Interviewer: The target is a bacterial ferrous iron transporter FeoA-like domain-containing protein: MLFWPVCVGSSHFRIFNKKEFMIPFATQKLMSLWNLKEKEIAIICGLSENIPDRYRRRLRELGFHVDEKVLCVKRTFAGGPRLYRIGNCVYSLERDIADAIEVRKEIL

The starting nanobody, numbered sequentially along its chain, is: QVQLQESGGGLVQPGGSLRLSCAASGDVSSIKLMGWYRQSPGKQRELVATIWSNGNTKHVYSVKGRFTISRENAKNAWYLQMNSLKPEDTGVYYCHAADSFLRSSWGQGTQVTVSS

The predicted pose of the binder on its target:
């Protein structure tokens, strides 16, 4: 099955709830987007400093902003690209790109 | 469109060295990152090393200190210098390039076999 980025026009709100307050010893660790498990949701924290400034700006234009939610839709077999949903778009990312995107899991 | 061609693979004994090359043609100015991947028989394809357009690099732990990714801008070529080769390094090595729109290009691969 071929998979294409699909973008639909819609407004969405990021809602911060009180449970995002840091508990003294319950701090979420940064992890790479590549390591997000299938069907898990994480929050984008940043883009690796290894990425040139122009490319970081381009990634943000594509929707990879700090505080944006990202869902791992599917992990393909054999180490192939993984599918991620950000807003209304789905991206197929190889590891070299996904490893450069920093995320944290939501605190319950 | 970018076209990628790997070369430099071959048969080498444990402890030996090889240098893989990835030559790019077409719209090479669009490339923002390049990665070397490898796939061993019966295993998933895995990232080996990455180089960004500003020269920053990252190597996976299993190859740190043995492999070095590099770029030669004048020749539109990328390299993977592989030293202290081990049998577990055997596989097909692919170069991958991505542009500003996250579009990927792949080479055909070059076989590396480390065997006594």
């Amino acid at each position: 099955m071929l998979f294409w980025p699909v973008c639909v026009g819609s407004s969405h709100f990021r809602i911060f709830n009180k449970k995002e307050f840091m508990i003294p010893f319950a701090t979420q660790k940064l992890m790479s987007l590549w390591n997000l498990k299938e069907k898990e949701i994480a929050i984008i924290c940043g883009l690796s400093e290894n990425i040139p400034d122009r490319y970081r700006r381009r990634l943000r234009e594509l929707g990879f902003h700090v505080d944006e939610k990202v869902l791992c839709v599917k992990r393909t077999f054999a180490g192939g690209p993984r599918l991620y949903r950000i807003g209304n778009c789905v991206y197929s990312l190889e590891r070299d790109i996904a490893d450069a995107i920093e995320v944290r899991k939501e605190i319950l | 469109q970018v076209q990628l061609q790997e070369s430099g693979g071959g048969l080498v004994q444990p402890g030996g060295s090889l240098r893989l090359s990835c030559a790019a043609s077409g719209d090479v100015s669009s490339i923002k990152l390049m990665g070397w991947y490898r796939q061993s028989p019966g295993k998933q394809r895995e990232l080996v090393a990455t180089i960004w357009s500003n020269g920053n690099t990252k190597h996976v732990y299993s190859v740190k200190g043995r492999f070095t990714i590099s770029r030669e801008n004048a020749k539109n070529a990328w390299y993977l210098q592989m030293n202290s080769l081990k049998p577990e390094d055997t596989g097909v090595y692919y170069c991958h390039a991505a542009d500003s729109f996250l579009r990927s290009s792949w080479g055909q691969g070059t076989q590396v076999t480390v065997s006594s």

Designer: All structures and binding changes here are computational predictions, not measurements.

Interviewer: What does S100D, in CDR3, do?

Designer: Predicted binding is improved, so this variant becomes the incumbent, the design to beat. Ser100 only grazes the target's Tyr55, Arg58 and Leu62. In a shifted pose, Asp100 hydrogen-bonds to Arg58 through its own backbone. A negative charge probably suits this arginine-bearing helix.

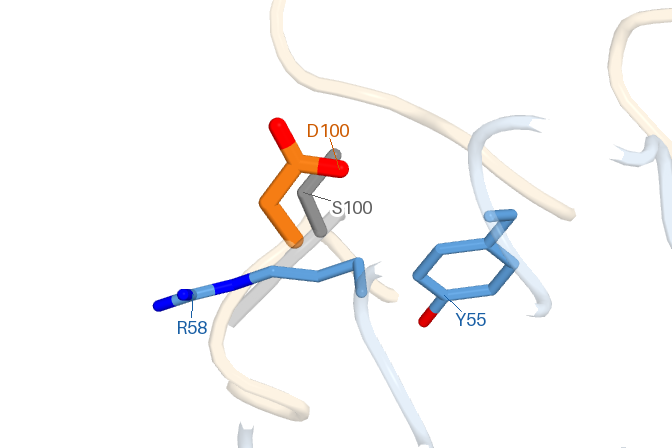
S100D beside target Tyr55 and Arg58, with the old side chain gray, the new one orange and target residues blue. These views use one predicted model apiece and draw its polar contacts as dashes; the text follows the consensus of the predictions, so the two can differ.

Interviewer: And N54I, in CDR2?

Designer: The modelled interaction gets much weaker. Asn54 rests against the target's Pro52, but with isoleucine no reliable pose emerges, leaving no contacts to explain the loss. The incumbent stays.

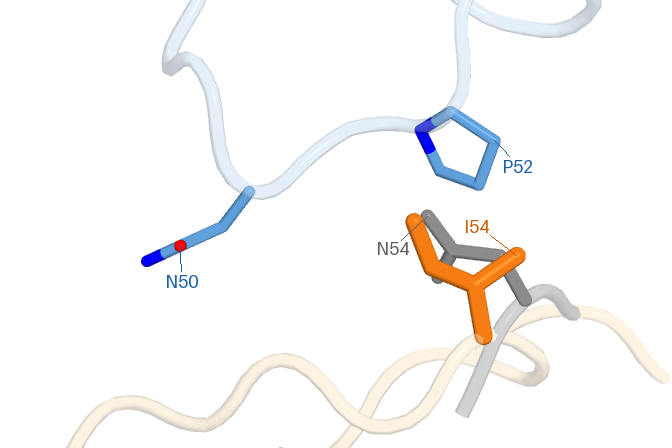
N54I with target Asn50 and Pro52.

Interviewer: What about T50K, also in CDR2?

Designer: Predicted binding is sharply reduced, and the edit is dropped. Thr50 sits against the target's Asp96. Lysine might seem a natural partner for that acid, yet the complex cannot be modelled with confidence. Its long side chain may simply not fit.

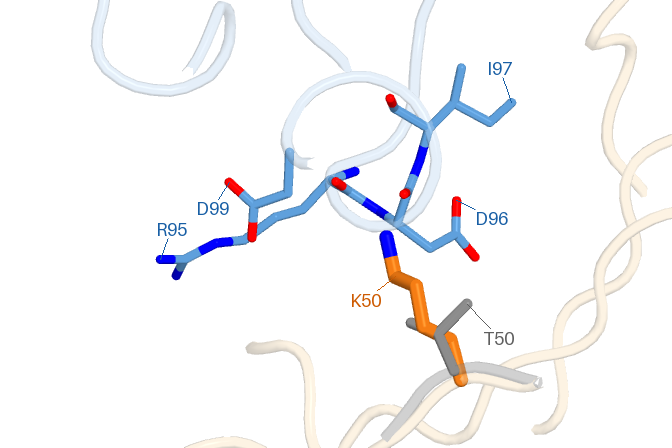
T50K laid onto the incumbent's pose, with target Arg95, Asp96 and Ile97.

Interviewer: How does S104E fare in CDR3?

Designer: Predicted binding is far weaker, so serine stays. Ser104 just brushes the target's Glu94, and the variant has no dependable pose. Repulsion between neighbouring glutamates is a plausible cause.

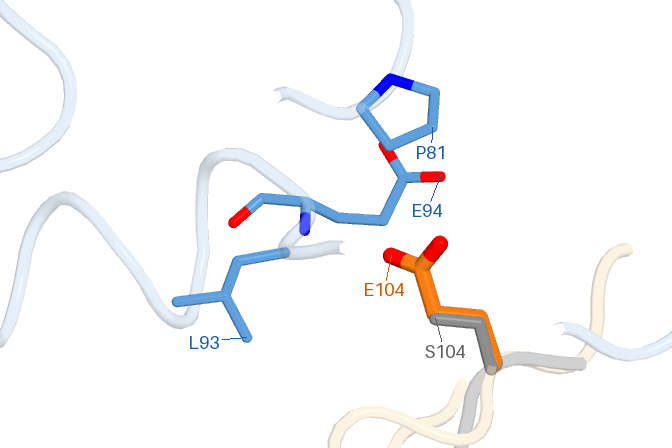
S104E laid onto the incumbent's pose, with target Pro81, Leu93 and Glu94.

Interviewer: What happens with K32M, in CDR1?

Designer: The modelled interaction gets stronger, giving a new incumbent. Both side chains lie against the target's Tyr55, though the pose moves. Methionine keeps lysine's flexible reach without its charge, which may suit an aromatic ring on a positively charged helix.

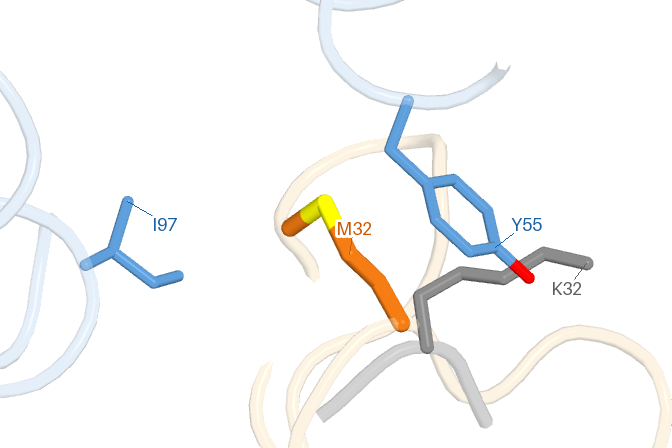
K32M with target Tyr55 and Ile97.

Interviewer: And G35M, in the same loop?

Designer: Predicted binding is greatly reduced, and glycine is retained. Gly35 lies at the fringe of the target's Asp96, whereas Met35 meets Glu94 in an altered pose. The binder's Tyr37 trades its hydrogen bonds to the backbone of target Arg95 and Asp96 for a bond to Gly79, and binder Leu33 leaves Asp96. Despite new packing elsewhere, the added bulk seems to push the binder out of place.

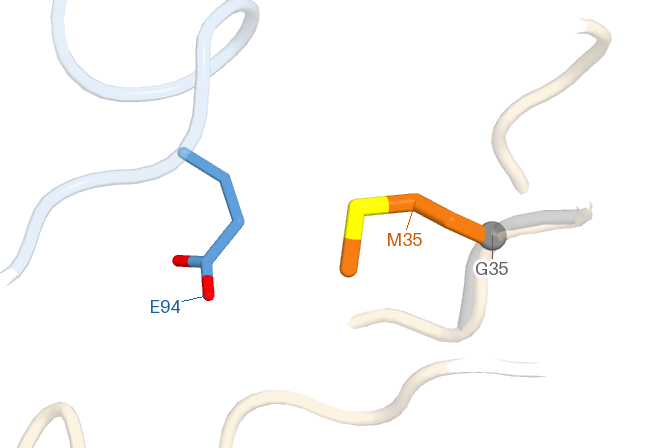
G35M with target Glu94, the old binder laid onto the new pose.

Interviewer: What does N56Q do in CDR2?

Designer: It gives weaker predicted binding, so the incumbent holds. Asn56 touches the target's Asn50 and hydrogen-bonds to its backbone. Glutamine keeps the contact but loses the bond, probably because an extra carbon misplaces the amide.

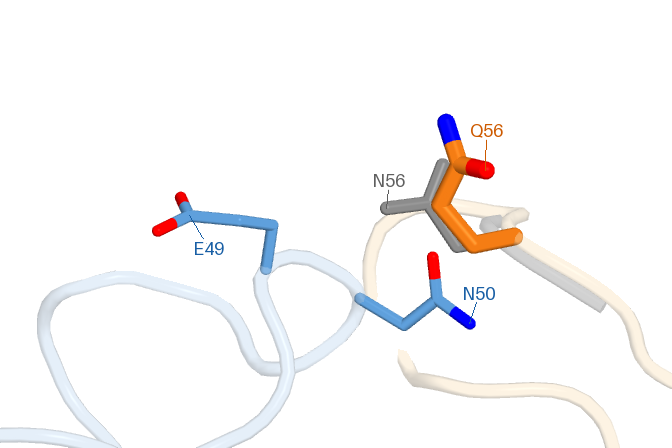
N56Q with target Glu49 and Asn50.

Interviewer: What about N54I on the current incumbent?

Designer: This time predicted binding is stronger, and the edit is kept. Asn54 rests on the target's Pro52, while Ile54 extends its nonpolar surface to Arg54 and Tyr55 as well. The binder's Trp52 moves from Asn50 onto Tyr55, and its Ser53 and Thr57 gain hydrogen bonds to Tyr55 and the Asn50 backbone respectively, although binder Tyr37 loosens its hold on Arg95 and Asp96. Only K32M separates this variant from the earlier N54I, so the pose that came with methionine may be what accommodates isoleucine.

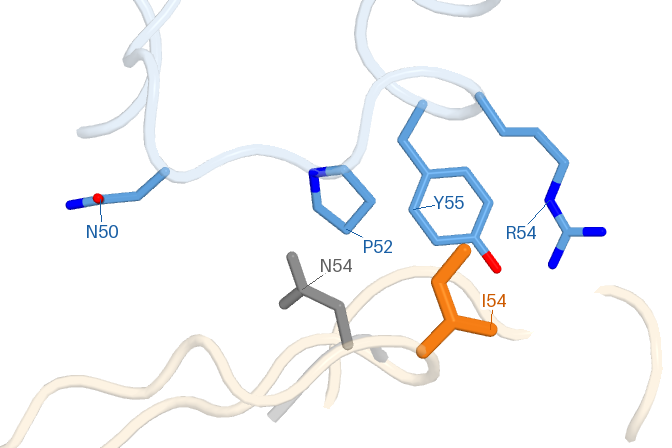
N54I with target Asn50, Pro52, Arg54 and Tyr55.

Interviewer: And W52G, nearby in CDR2?

Designer: The modelled interaction becomes far weaker, so tryptophan stays. Its rings cover the target's Ile51, Pro52 and Tyr55. Glycine removes that whole surface and yields no convincing pose, suggesting that Trp52 is an anchor.

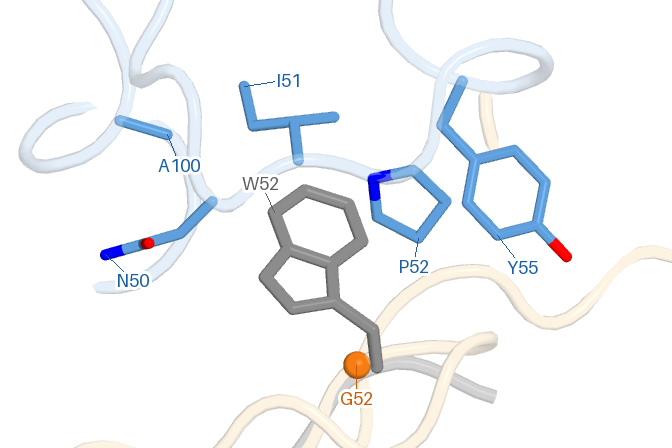
W52G laid onto the incumbent's pose, with target Ile51, Pro52 and Tyr55.

Interviewer: How does M32L compare?

Designer: Predicted binding is much weaker, and Met32 remains. Leucine still contacts the target's Tyr55, and binder Trp106 even gains a hydrogen bond to Glu94, so the contacts don't explain it. Perhaps the site needs a side chain that is unbranched as well as uncharged.

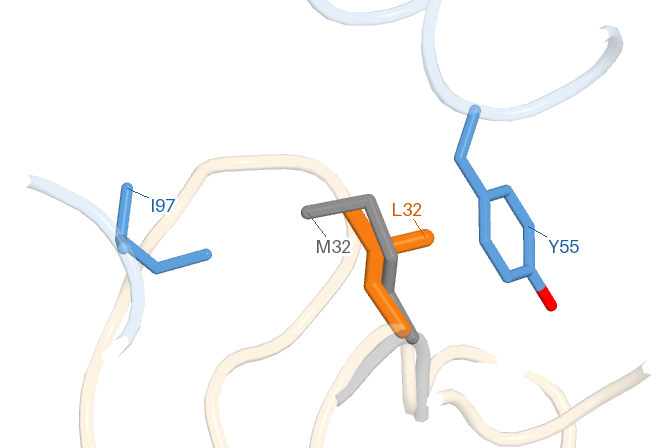
M32L with target Tyr55 and Ile97.

Interviewer: What comes of L102F, in CDR3?

Designer: Predicted binding is reduced, so the edit is set aside. Leu102 fills a hydrophobic pocket formed by the target's Leu59, Leu62, Phe64, Tyr91, Leu93 and Ile97. Phenylalanine keeps these partners except Phe64. Binder Leu47 and Trp106 gain contacts with Ala78 and Phe77 respectively, while binder Thr57 loses its bond to Asn50. A flat ring probably fits the pocket less well.

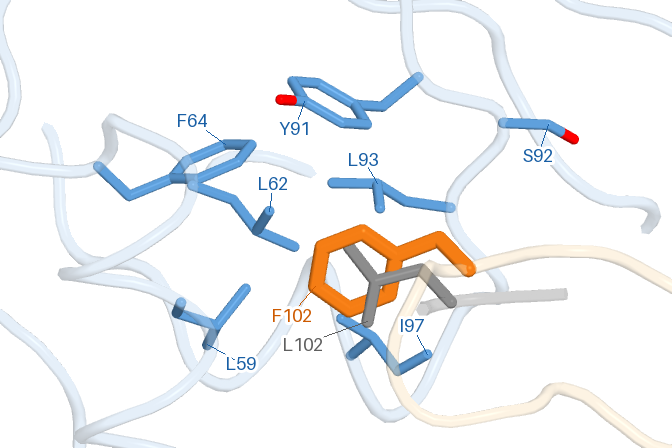
L102F with target Leu59, Leu62, Phe64, Tyr91, Leu93 and Ile97.

Interviewer: And L33Y, in CDR1?

Designer: The modelled interaction weakens greatly, and the incumbent stands. Leucine and tyrosine both sit against the target's Asp96 and Ile97. The contacts reveal no cause, though the larger ring may crowd the site.

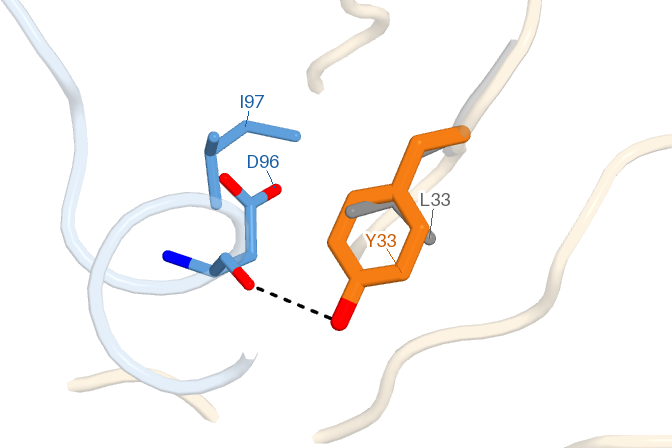
L33Y with target Asp96 and Ile97.

Interviewer: What about L33I?

Designer: Predicted binding is essentially unchanged, so Leu33 stays. Isoleucine meets the same target residues, Asp96 and Ile97. Taken with tyrosine, this suggests that a modest aliphatic side chain matters more here than exact branching.

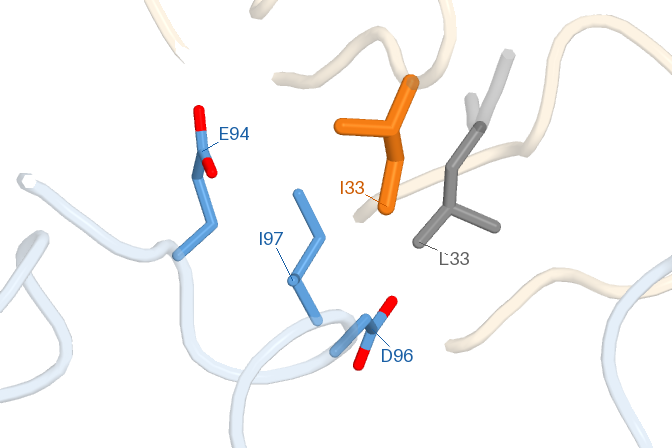
L33I with target Glu94, Asp96 and Ile97.

Interviewer: What does S104N do?

Designer: Predicted binding is improved, making this the incumbent. Where serine only skims the target's Glu94, Asn104 hydrogen-bonds to the backbone of Ser92, in a strand. Binder Tyr37 gains a contact with Pro81 and a hydrogen bond to Glu94, and binder Phe101 settles against Arg58, though binder Thr57 loses its bond to Asn50. A neutral amide apparently offers useful reach without glutamate's unwelcome charge.

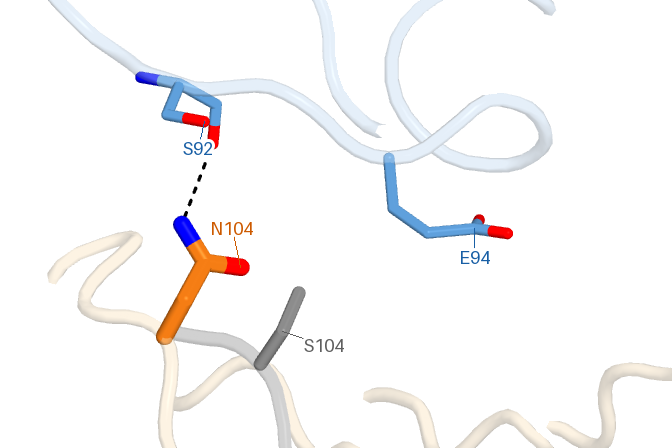
S104N with target Ser92 and Glu94.

Interviewer: And L102M?

Designer: The modelled interaction gets weaker, so leucine stays. Like phenylalanine, methionine occupies the pocket but misses the target's Phe64, and a new hydrogen bond from binder Asn104 to Ser92 doesn't compensate. The pocket seems to select for shape as well as hydrophobicity.

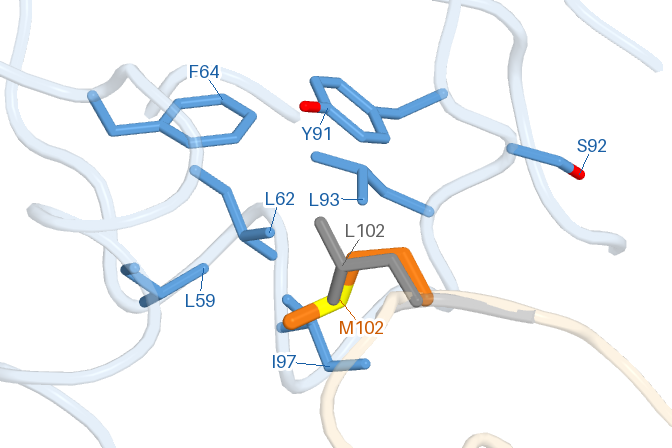
L102M with target Leu59, Leu62, Phe64, Tyr91, Leu93 and Ile97.

Interviewer: How does D100E fare?

Designer: Predicted binding is about the same, and Asp100 is retained. Aspartate rests on the target's Arg58 and bonds to it through the binder's backbone. Glutamate instead forms salt bridges with Arg54 and Arg58 and touches Tyr55, while binder Arg103, Asn104 and Trp106 pick up the target's N-terminus. Either acid seems to serve, and extra contacts need not bring a gain.

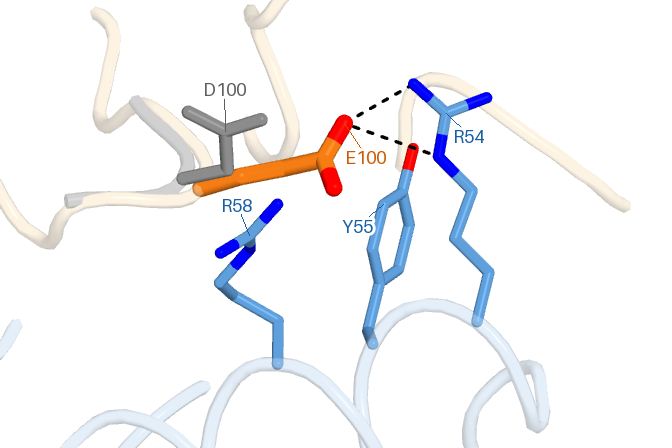
D100E with target Arg54, Tyr55 and Arg58.

Interviewer: And F101S, next door?

Designer: The modelled interaction holds roughly steady, so the incumbent keeps its place. Phe101 leans on the target's Arg58, while serine hydrogen-bonds to it. Arginine can accept either kind of partner, which may explain the even trade.

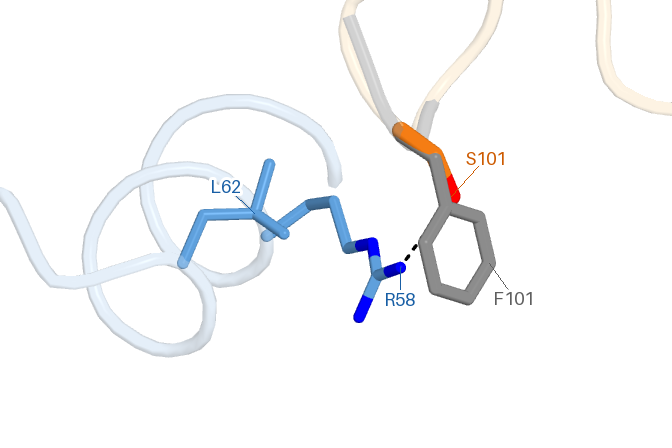
F101S with target Arg58 and Leu62.

Interviewer: Which design is best overall?

Designer: The one carrying K32M, N54I, S100D and S104N, with a confidently modelled interface and far stronger predicted binding than the start: QVQLQESGGGLVQPGGSLRLSCAASGDVSSIMLMGWYRQSPGKQRELVATIWSIGNTKHVYSVKGRFTISRENAKNAWYLQMNSLKPEDTGVYYCHAADDFLRNSWGQGTQVTVSS

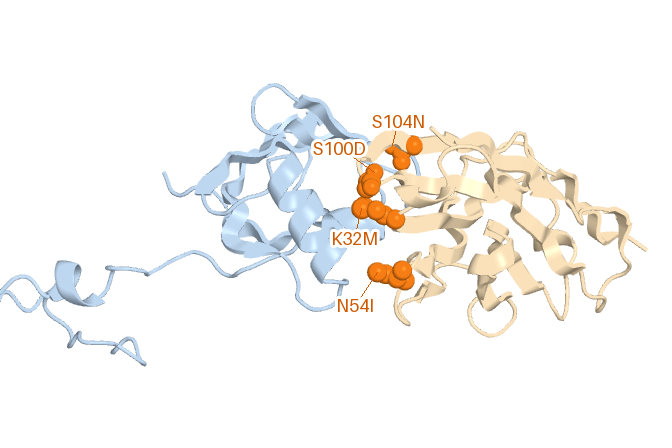
The final complex, with the target pale blue, the binder pale orange and side chains that differ from the start as orange spheres.

Interviewer: What does this target want from a binder?

Designer: The predictions favor well-fitted nonpolar side chains: Leu102 in the pocket lined by target Leu59, Phe64 and Leu93, and Trp52, Met32 and Ile54 around target Tyr55, with Ile54 helping only once Met32 is present. Binder position 33 takes leucine or isoleucine against target Ile97.

Among polar contacts, they favor an acid at binder position 100 near target Arg58, and asparagine at 104 for the target's Ser92 backbone. Asparagine also beats glutamine at 56, while 101 tolerates phenylalanine or serine. In the final model, binder Thr50, His59 and Tyr61 hydrogen-bond to target Asp96, and framework Tyr37 and Trp106 rest on target Phe77 and Pro81.

The edits to avoid are added bulk at binder positions 33 and 35, lysine at 50, glutamate at 104, leucine at 32, loss of the Trp52 rings, and phenylalanine or methionine in place of Leu102.